The starting design is a 65-residue helical minibinder that lies against the strands of a CUB domain from the Drosophila melanogaster cubilin homolog. Every structure and binding outcome described here comes from computation rather than experiment.

Target sequence: CGGQFYNTEGIFSNPFYPNNVRNNSECQWIVRVPSNNVVFLTFEVFNLGSKTTCHTDYLQILEQDATGEEREMRRFCGEDNPKYYKSRRSQVLVRFHKTVNYDGIGWVIRFAGV

Starting binder sequence: GAYSLAELRAIAREILRNEPDQASAERRLEEIARENPEMDSLARAYVLYLIEEYFEHGGDASFLN

In silico complex, binder last:
């Protein structure tokens, strides 16, 4: 599960949104915008359940550094909508981690190159 | 989108010229968004980002030019 985007803007969500499938899963989306831009993400929907489950049910934002190594930049969970994320580089990786016990409403990300 | 980045910066500058604090600036952004339905979620979030950066940097608007 996951995908790759090579666009100036777009939208994506957890699999089967707004439905919830009871499984353990880890999905990844790669968002690439033009090299003279960085990625701006907004969270139109964000609810990953109780903040007491943040160790298992969370959304990671990662970027590669100059050497190509992945760095976790943010980890979002719980019910508080993070509003936005502005990347440092022209590519971000978004990873969604959940377990069979995950009971969030889900998430919807809209992105653009800025 | 209906708005260019330059237009979004101009909106942020106008809000920040007229509002004394972050809470009032955010309320003004919500008013503008209600009055302008073509301002989508990305545009609103980007102006919010600019407002937050302004106050985080002690009221320095140089990055908006």
């Amino acid at each position: 599960c996951g995908g790759q985007f090579y666009n100036t803007e777009g939208i994506f969500s957890n699999p089967f949104y707004p439905n919830n499938v009871r499984n353990n899963s880890e999905c990844q989306w790669i968002v690439r915008v033009p090299s003279n831009n960085v990625v701006f993400l907004t969270f139109e929907v964000f609810n990953l359940g109780s903040k007491t489950t943040c160790h298992t049910d969370y959304l990671q934002i990662l970027e590669q550094d100059a050497t190509g190594e992945e760095r976790e930049m943010r980890r979002f969970c719980g019910e508080d909508n993070p509003k936005y994320y502005k990347s440092r580089r022209s590519q971000v990786l978004v990873r969604f981690h959940k377990t069979v016990n995950y009971d969030g409403i889900g998430w919807v990300i809209r992105f653009a190159g800025v | 989108g209906a708005y260019s980045l330059a237009e979004l910066r101009a909106i942020a500058r106008e809000i920040l010229r007229n509002e004394p604090d972050q809470a009032s600036a955010e309320r003004r952004l919500e008013e503008i968004a209600r009055e302008n339905p073509e301002m989508d979620s990305l545009a609103r979030a980007y102006v919010l980002y600019l407002i937050e950066e302004y106050f985080e940097h002690g009221g320095d608007a140089s990055f908006l030019n």

The binder docks mainly through its third helix. Its Ala45, Tyr46 and Tyr49 gather around target Phe40, while its Leu42 rests among target Thr42, Arg110, Phe111 and Ala112. Binder Ser41 meets target Glu44, and further along the helix Leu48 and Glu52 meet target Tyr84. From the first helix, Leu5 reaches target Val114. Each variant is built on and compared with the baseline, the best design up to that point.

The first variant has asparagine in place of binder Ala45, whose methyl group touches target Phe40. The binder is now predicted to bind more readily, and this variant becomes the baseline. Asn45 keeps the Phe40 contact and hydrogen-bonds to target Thr42 and the backbone of target Lys83, suggesting that alanine leaves usable space unfilled.

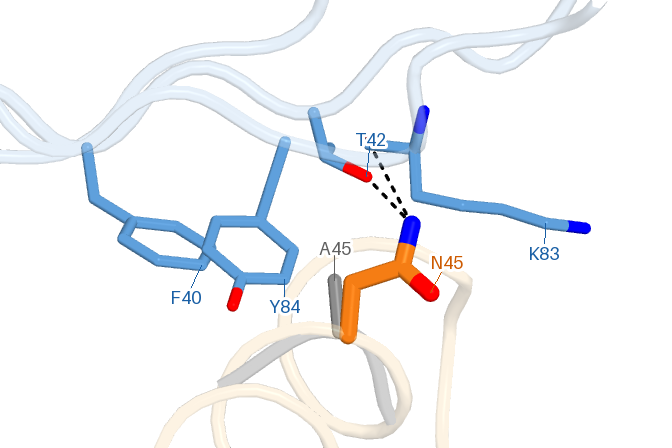
Asparagine in place of Ala45 beside target Phe40, Thr42, Lys83 and Tyr84, with the old side chain gray, the new one orange and target residues blue. Here and below, any dashes link polar atoms that lie close in one sampled model; a bond that most other predictions lack is treated as absent in the text.

Arginine in place of binder Leu42 alters the residue lying against target Thr42, Arg110, Phe111 and Ala112. Predicted binding is greatly weakened relative to the baseline. Arg42 forms a salt bridge with target Glu9 but gives up all of leucine's contacts, and binder Asn45 loses its hydrogen bond to target Thr42. The ion pair apparently cannot repay the lost packing.

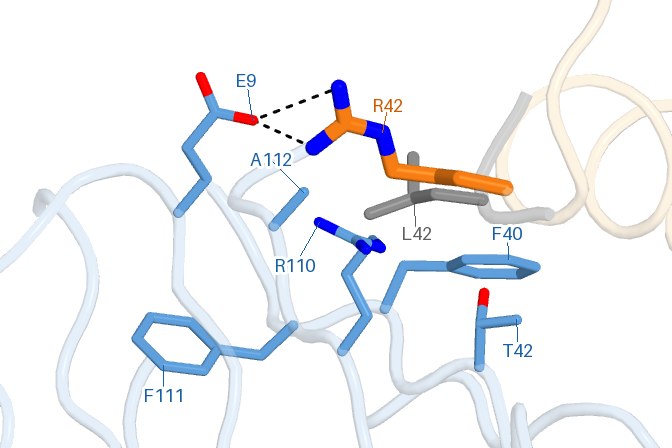
Arginine in place of Leu42, with target Glu9, Thr42, Arg110, Phe111 and Ala112.

Isoleucine in place of Leu42 presents an isomer to the same patch, between target Thr42 and Ala112. With this mutation the complex is expected to be more stable, and Ile42 is carried forward. It retains leucine's contacts and also reaches target Phe40. Branching closer to the backbone probably improves the fit while preserving size and hydrophobicity.

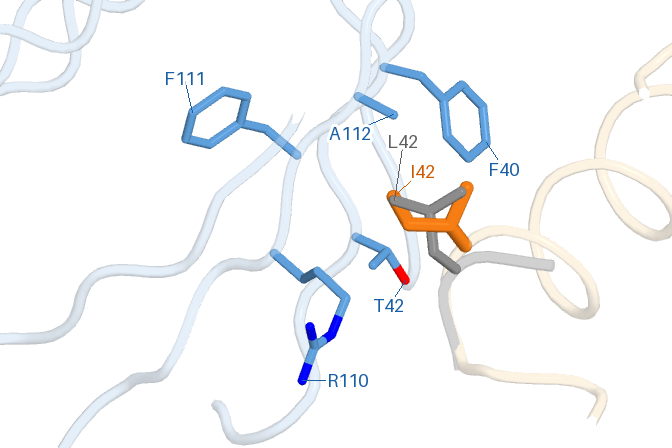
Isoleucine in place of Leu42, with target Phe40, Thr42, Arg110, Phe111 and Ala112.

The next variant has isoleucine in place of binder Tyr46, whose ring spans target Phe40 and Val114. It is predicted to be a far weaker binder than the baseline. Ile46 touches only Phe40, and binder Ile42 loses its own contact with that ring. The shorter side chain seems unable to bridge the two hydrophobic target residues.

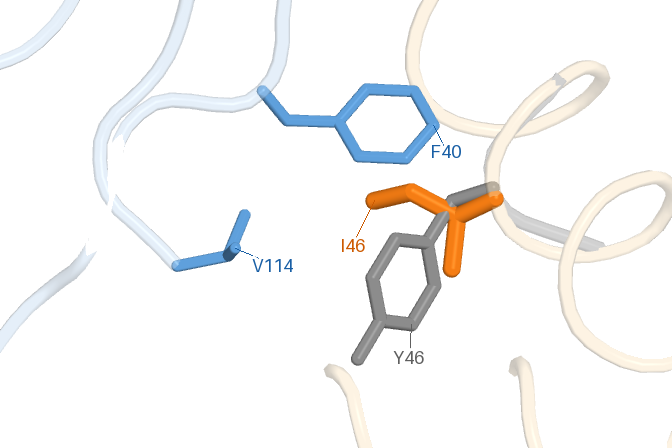
Isoleucine in place of Tyr46, with target Phe40 and Val114.

Two mutations come together in a variant with tyrosine in place of both Ile42, which covers the patch around target Ala112, and Leu48, which leans on target Lys83 and Tyr84. Modelled in the complex, it appears to bind much more weakly. Tyr42 gains target Val114 but loses Thr42 and Phe111, while Tyr48 keeps only Lys83. The rings may be too bulky for these sites, although their effects cannot be separated.

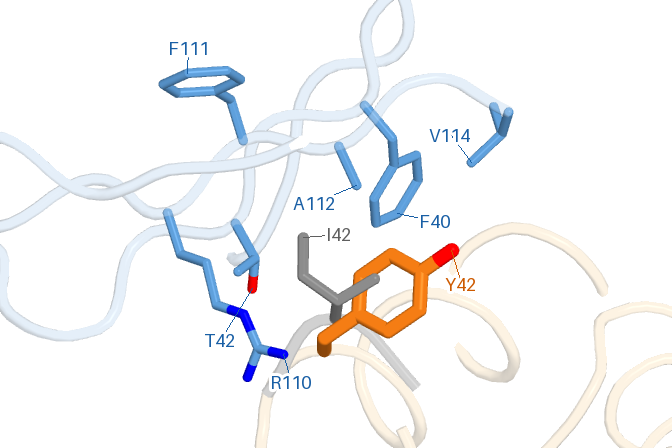
Tyrosine in place of Ile42, with target Phe40, Thr42, Arg110, Phe111, Ala112 and Val114.

Another pair is phenylalanine in place of Tyr46 and histidine in place of Tyr49. The first tyrosine touches target Phe40 and Val114; the second touches target Phe40, Tyr84 and Lys86 and hydrogen-bonds to the lysine. The binder is now predicted to bind less readily. Both replacements keep the same partners, including the hydrogen bond, so the contacts neither explain the decline nor assign it to one mutation.

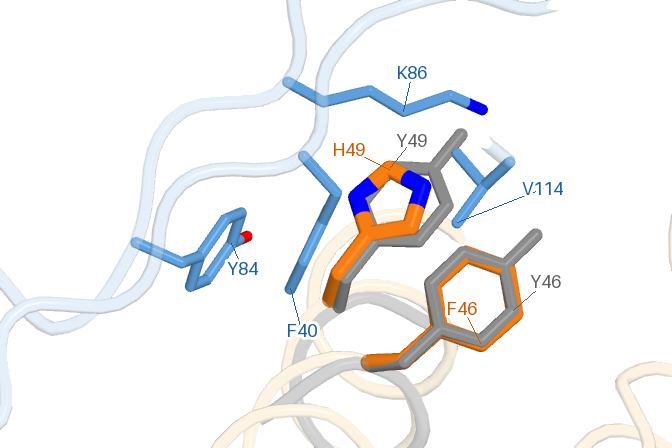
Phenylalanine in place of Tyr46 and histidine in place of Tyr49, with target Phe40, Tyr84, Lys86 and Val114.

Tryptophan in place of binder Ile42 changes the side chain that meets target Phe40, Thr42, Arg110, Phe111 and Ala112. Computed binding is weakened relative to the baseline. Trp42 hydrogen-bonds to the backbone of target Phe40 and reaches Val114, but leaves Phe111. Binder Asn45 also loses its Phe40 contact and its hydrogen bond to target Thr42, so the large indole probably shifts the seating of the helix.

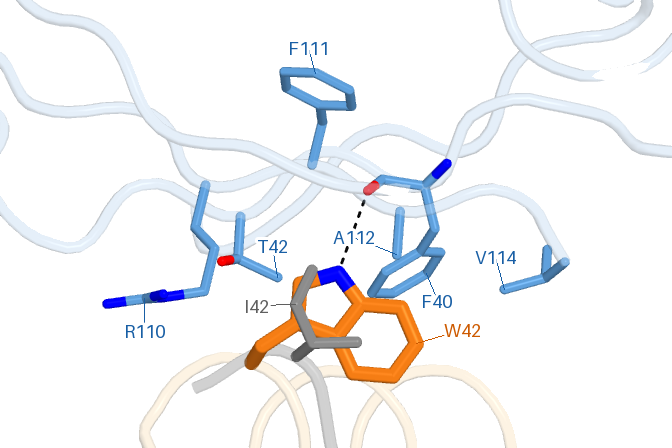
Tryptophan in place of Ile42, with target Phe40, Thr42, Arg110, Phe111, Ala112 and Val114.

Phenylalanine in place of binder Glu52 replaces a residue that both touches and hydrogen-bonds to target Tyr84. The resulting complex is expected to be far less stable. Phe52 still meets Tyr84 but cannot form the hydrogen bond, and binder Ser41 loses its packing against target Glu44. Aromatic contact appears to be a poor substitute for a polar partner here.

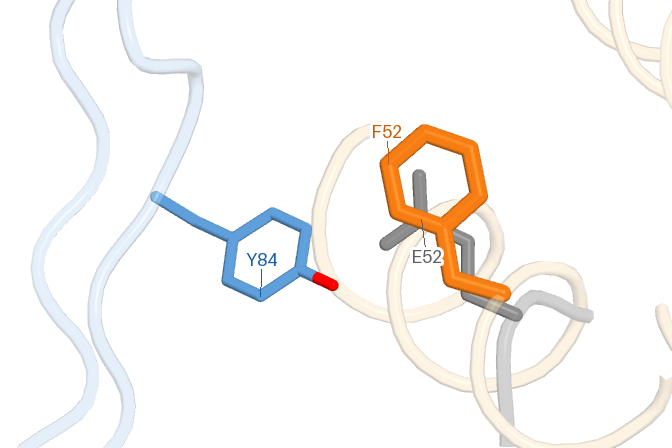
Phenylalanine in place of Glu52, with target Tyr84.

Aspartate in place of binder Ile42 returns to the patch lined by target Phe40, Phe111 and Ala112. This variant is predicted to be a much weaker binder than the baseline, and its position on the target cannot be modelled reliably. A likely cause is the cost of burying a carboxylate on a partly nonpolar surface, even with target Arg110 nearby.

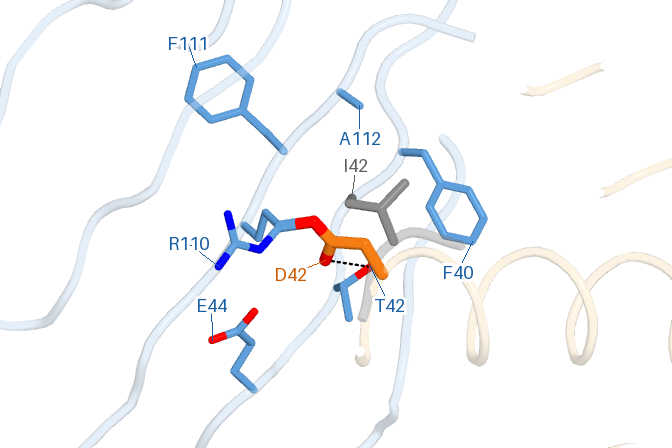
Aspartate in place of Ile42, with target Phe40, Thr42, Glu44, Arg110, Phe111 and Ala112.

On the binder's first helix, asparagine in place of Leu5 changes a residue that touches target Val114. In the modelled complex, the variant appears to bind more weakly. Asn5 makes no lasting contact with the target, suggesting that the hydrophobic contact at this edge is useful.

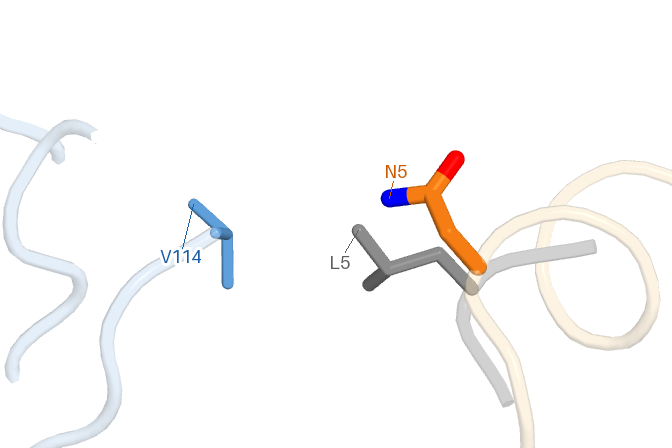
Asparagine in place of Leu5, with target Val114.

Isoleucine in place of binder Glu52 again changes the hydrogen-bonding partner of target Tyr84. The binder is now predicted to bind far less readily. No dependable docked arrangement emerges, so new contacts cannot be assigned. Like phenylalanine, isoleucine has no side-chain acceptor, which supports a role for the glutamate's polar group.

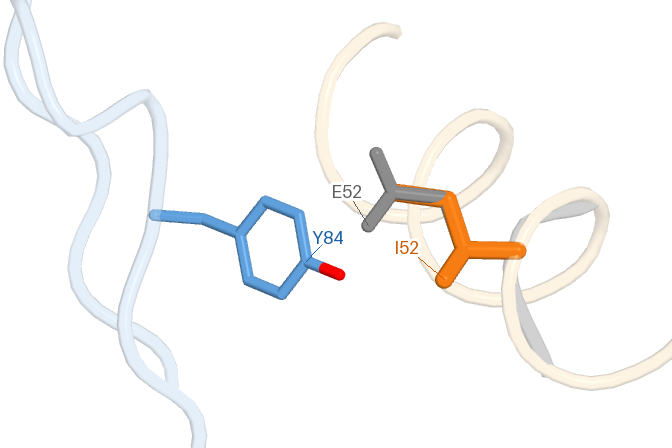
Isoleucine in place of Glu52 beside target Tyr84, with the variant laid onto the earlier design's pose.

Alanine in place of binder Leu5 puts a small nonpolar residue at the position touching target Val114. Predicted binding is weakened relative to the baseline. Ala5, like Asn5, has no persistent target contact, so the position probably needs leucine's reach as well as its nonpolar character.

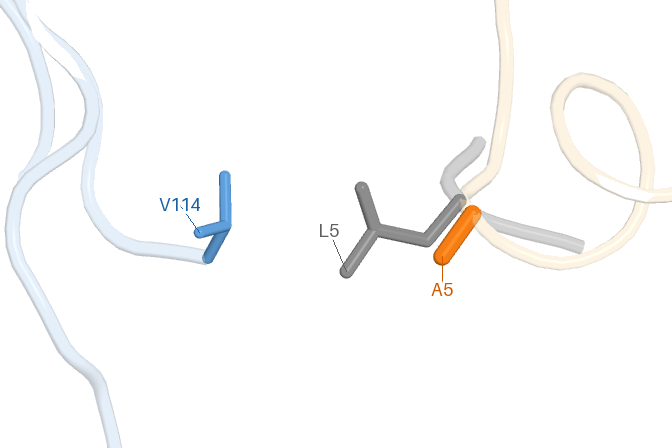
Alanine in place of Leu5, with target Val114.

Alanine in place of binder Ser41 replaces a residue that touches and hydrogen-bonds to target Glu44. With this mutation the complex is expected to be less stable. Ala41 stays against Glu44 without the hydrogen bond, and binder Ile42 loses target Phe40. The hydroxyl plausibly helps to position this end of the helix.

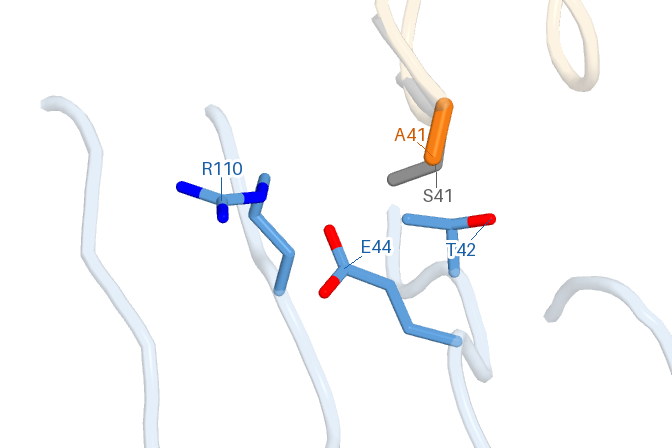
Alanine in place of Ser41, with target Thr42, Glu44 and Arg110.

Valine in place of Ile42, on the patch around target Ala112, is combined with threonine in place of Tyr49, which meets target Phe40, Tyr84 and Lys86. The variant is predicted to be a far weaker binder than the baseline, and its placement is uncertain. Shortening both side chains may remove too much packing, but neither mutation is tested alone.

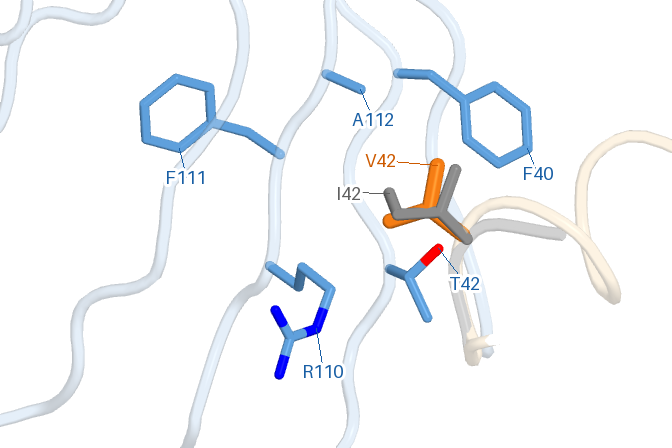
Valine in place of Ile42, with target Phe40, Thr42, Arg110, Phe111 and Ala112.

Methionine in place of binder Leu48 changes the residue resting on target Lys83 and Tyr84. Modelled with the target, this variant seems to bind more weakly. Met48 only grazes Tyr84, suggesting that compact, branched leucine fits against the ring better than a flexible chain does.

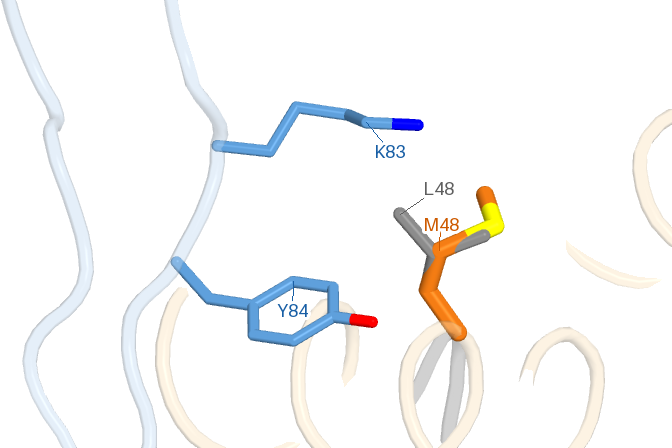
Methionine in place of Leu48, with target Lys83 and Tyr84.

Threonine in place of binder Ser41 adds a methyl group to the hydrogen-bonding partner of target Glu44. The binder is now predicted to bind less readily. Thr41 touches target Thr42 and Glu44 but hydrogen-bonds to neither, and binder Ile42 loses target Phe40 and Phe111. In this setting, the methyl group may turn the hydroxyl away from its partner.

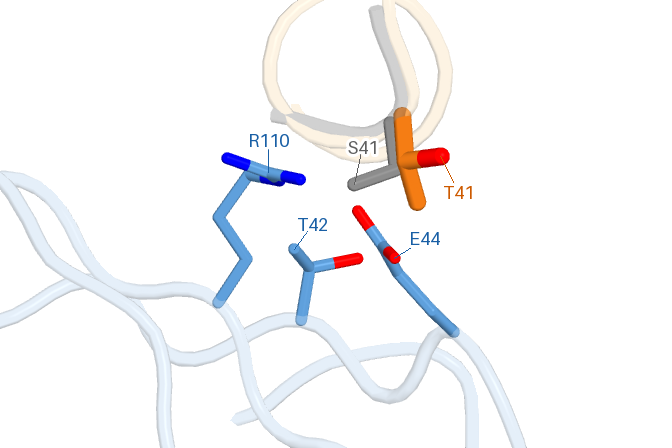
Threonine in place of Ser41, with target Thr42, Glu44 and Arg110.

Threonine in place of Ser41 is next paired with phenylalanine in place of Asn45. In the baseline, the serine hydrogen-bonds to target Glu44, while the asparagine touches target Phe40 and hydrogen-bonds to target Thr42 and the Lys83 backbone. With both mutations the complex is expected to be more stable, and both are retained. Phe45 lies against target Phe40, Thr42, Lys83 and Tyr84, and Thr41 now hydrogen-bonds to target Thr42 while touching Glu44. Binder Asp40, in a loop, gains contact with target Arg110, although Ile42 gives up target Phe40 and Thr42. Because threonine alone is unfavorable, the gain probably comes from the ring filling the space at position 45, either by itself or in cooperation with Thr41.

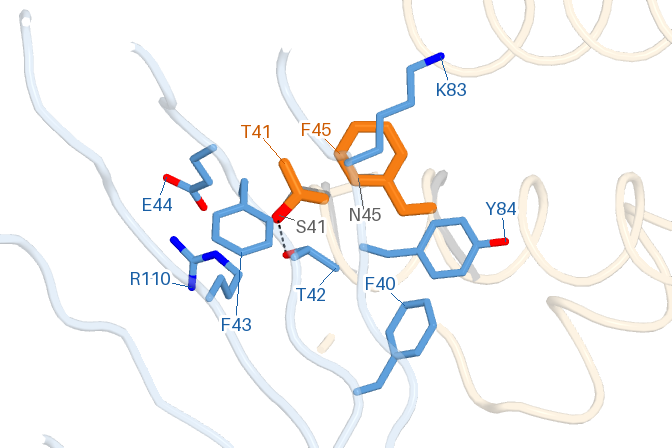
Phenylalanine in place of Asn45 and threonine in place of Ser41, with target Phe40, Thr42, Glu44, Lys83, Tyr84 and Arg110.

This last variant is the best design overall, with threonine in place of Ser41, isoleucine in place of Leu42 and phenylalanine in place of Ala45. It is predicted to bind far better than the starting design, and its interface is modelled with confidence.

Final binder sequence: GAYSLAELRAIAREILRNEPDQASAERRLEEIARENPEMDTIARFYVLYLIEEYFEHGGDASFLN

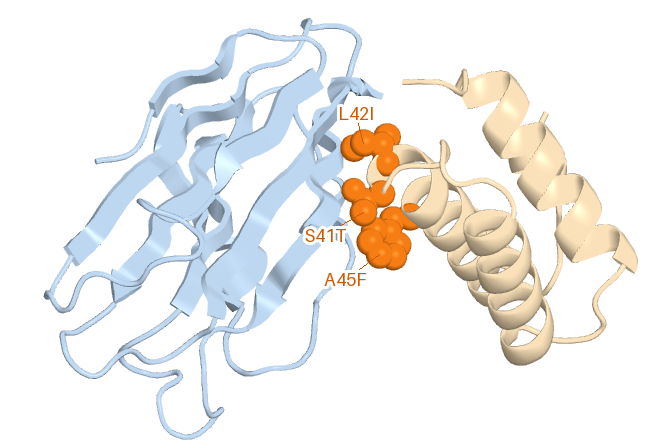
The whole final complex, with the target pale blue, the binder pale orange and the side chains that differ from the start shown as orange spheres.

For this target, the predictions favor a helix that surrounds target Phe40 with aromatic side chains: phenylalanine at binder position 45, tyrosine at 46 extending to target Val114, and tyrosine at 49 extending to target Tyr84 and Lys86. Around these, they favor medium-sized branched hydrophobic residues, with Ile42 on target Arg110, Phe111 and Ala112, Leu48 on target Tyr84, and Leu5 on target Val114. Hydrogen bonds flank this core, from Glu52 to target Tyr84 and from a small hydroxyl residue at position 41, where serine suits Asn45 and threonine works alongside Phe45. The predictions disfavor charged or bulky aromatic residues at 42, hydrophobic replacements at 52, short side chains at 5, isoleucine at 46 and methionine at 48. They also caution against judging a mutation by a new salt bridge or hydrogen bond without checking what packing it displaces.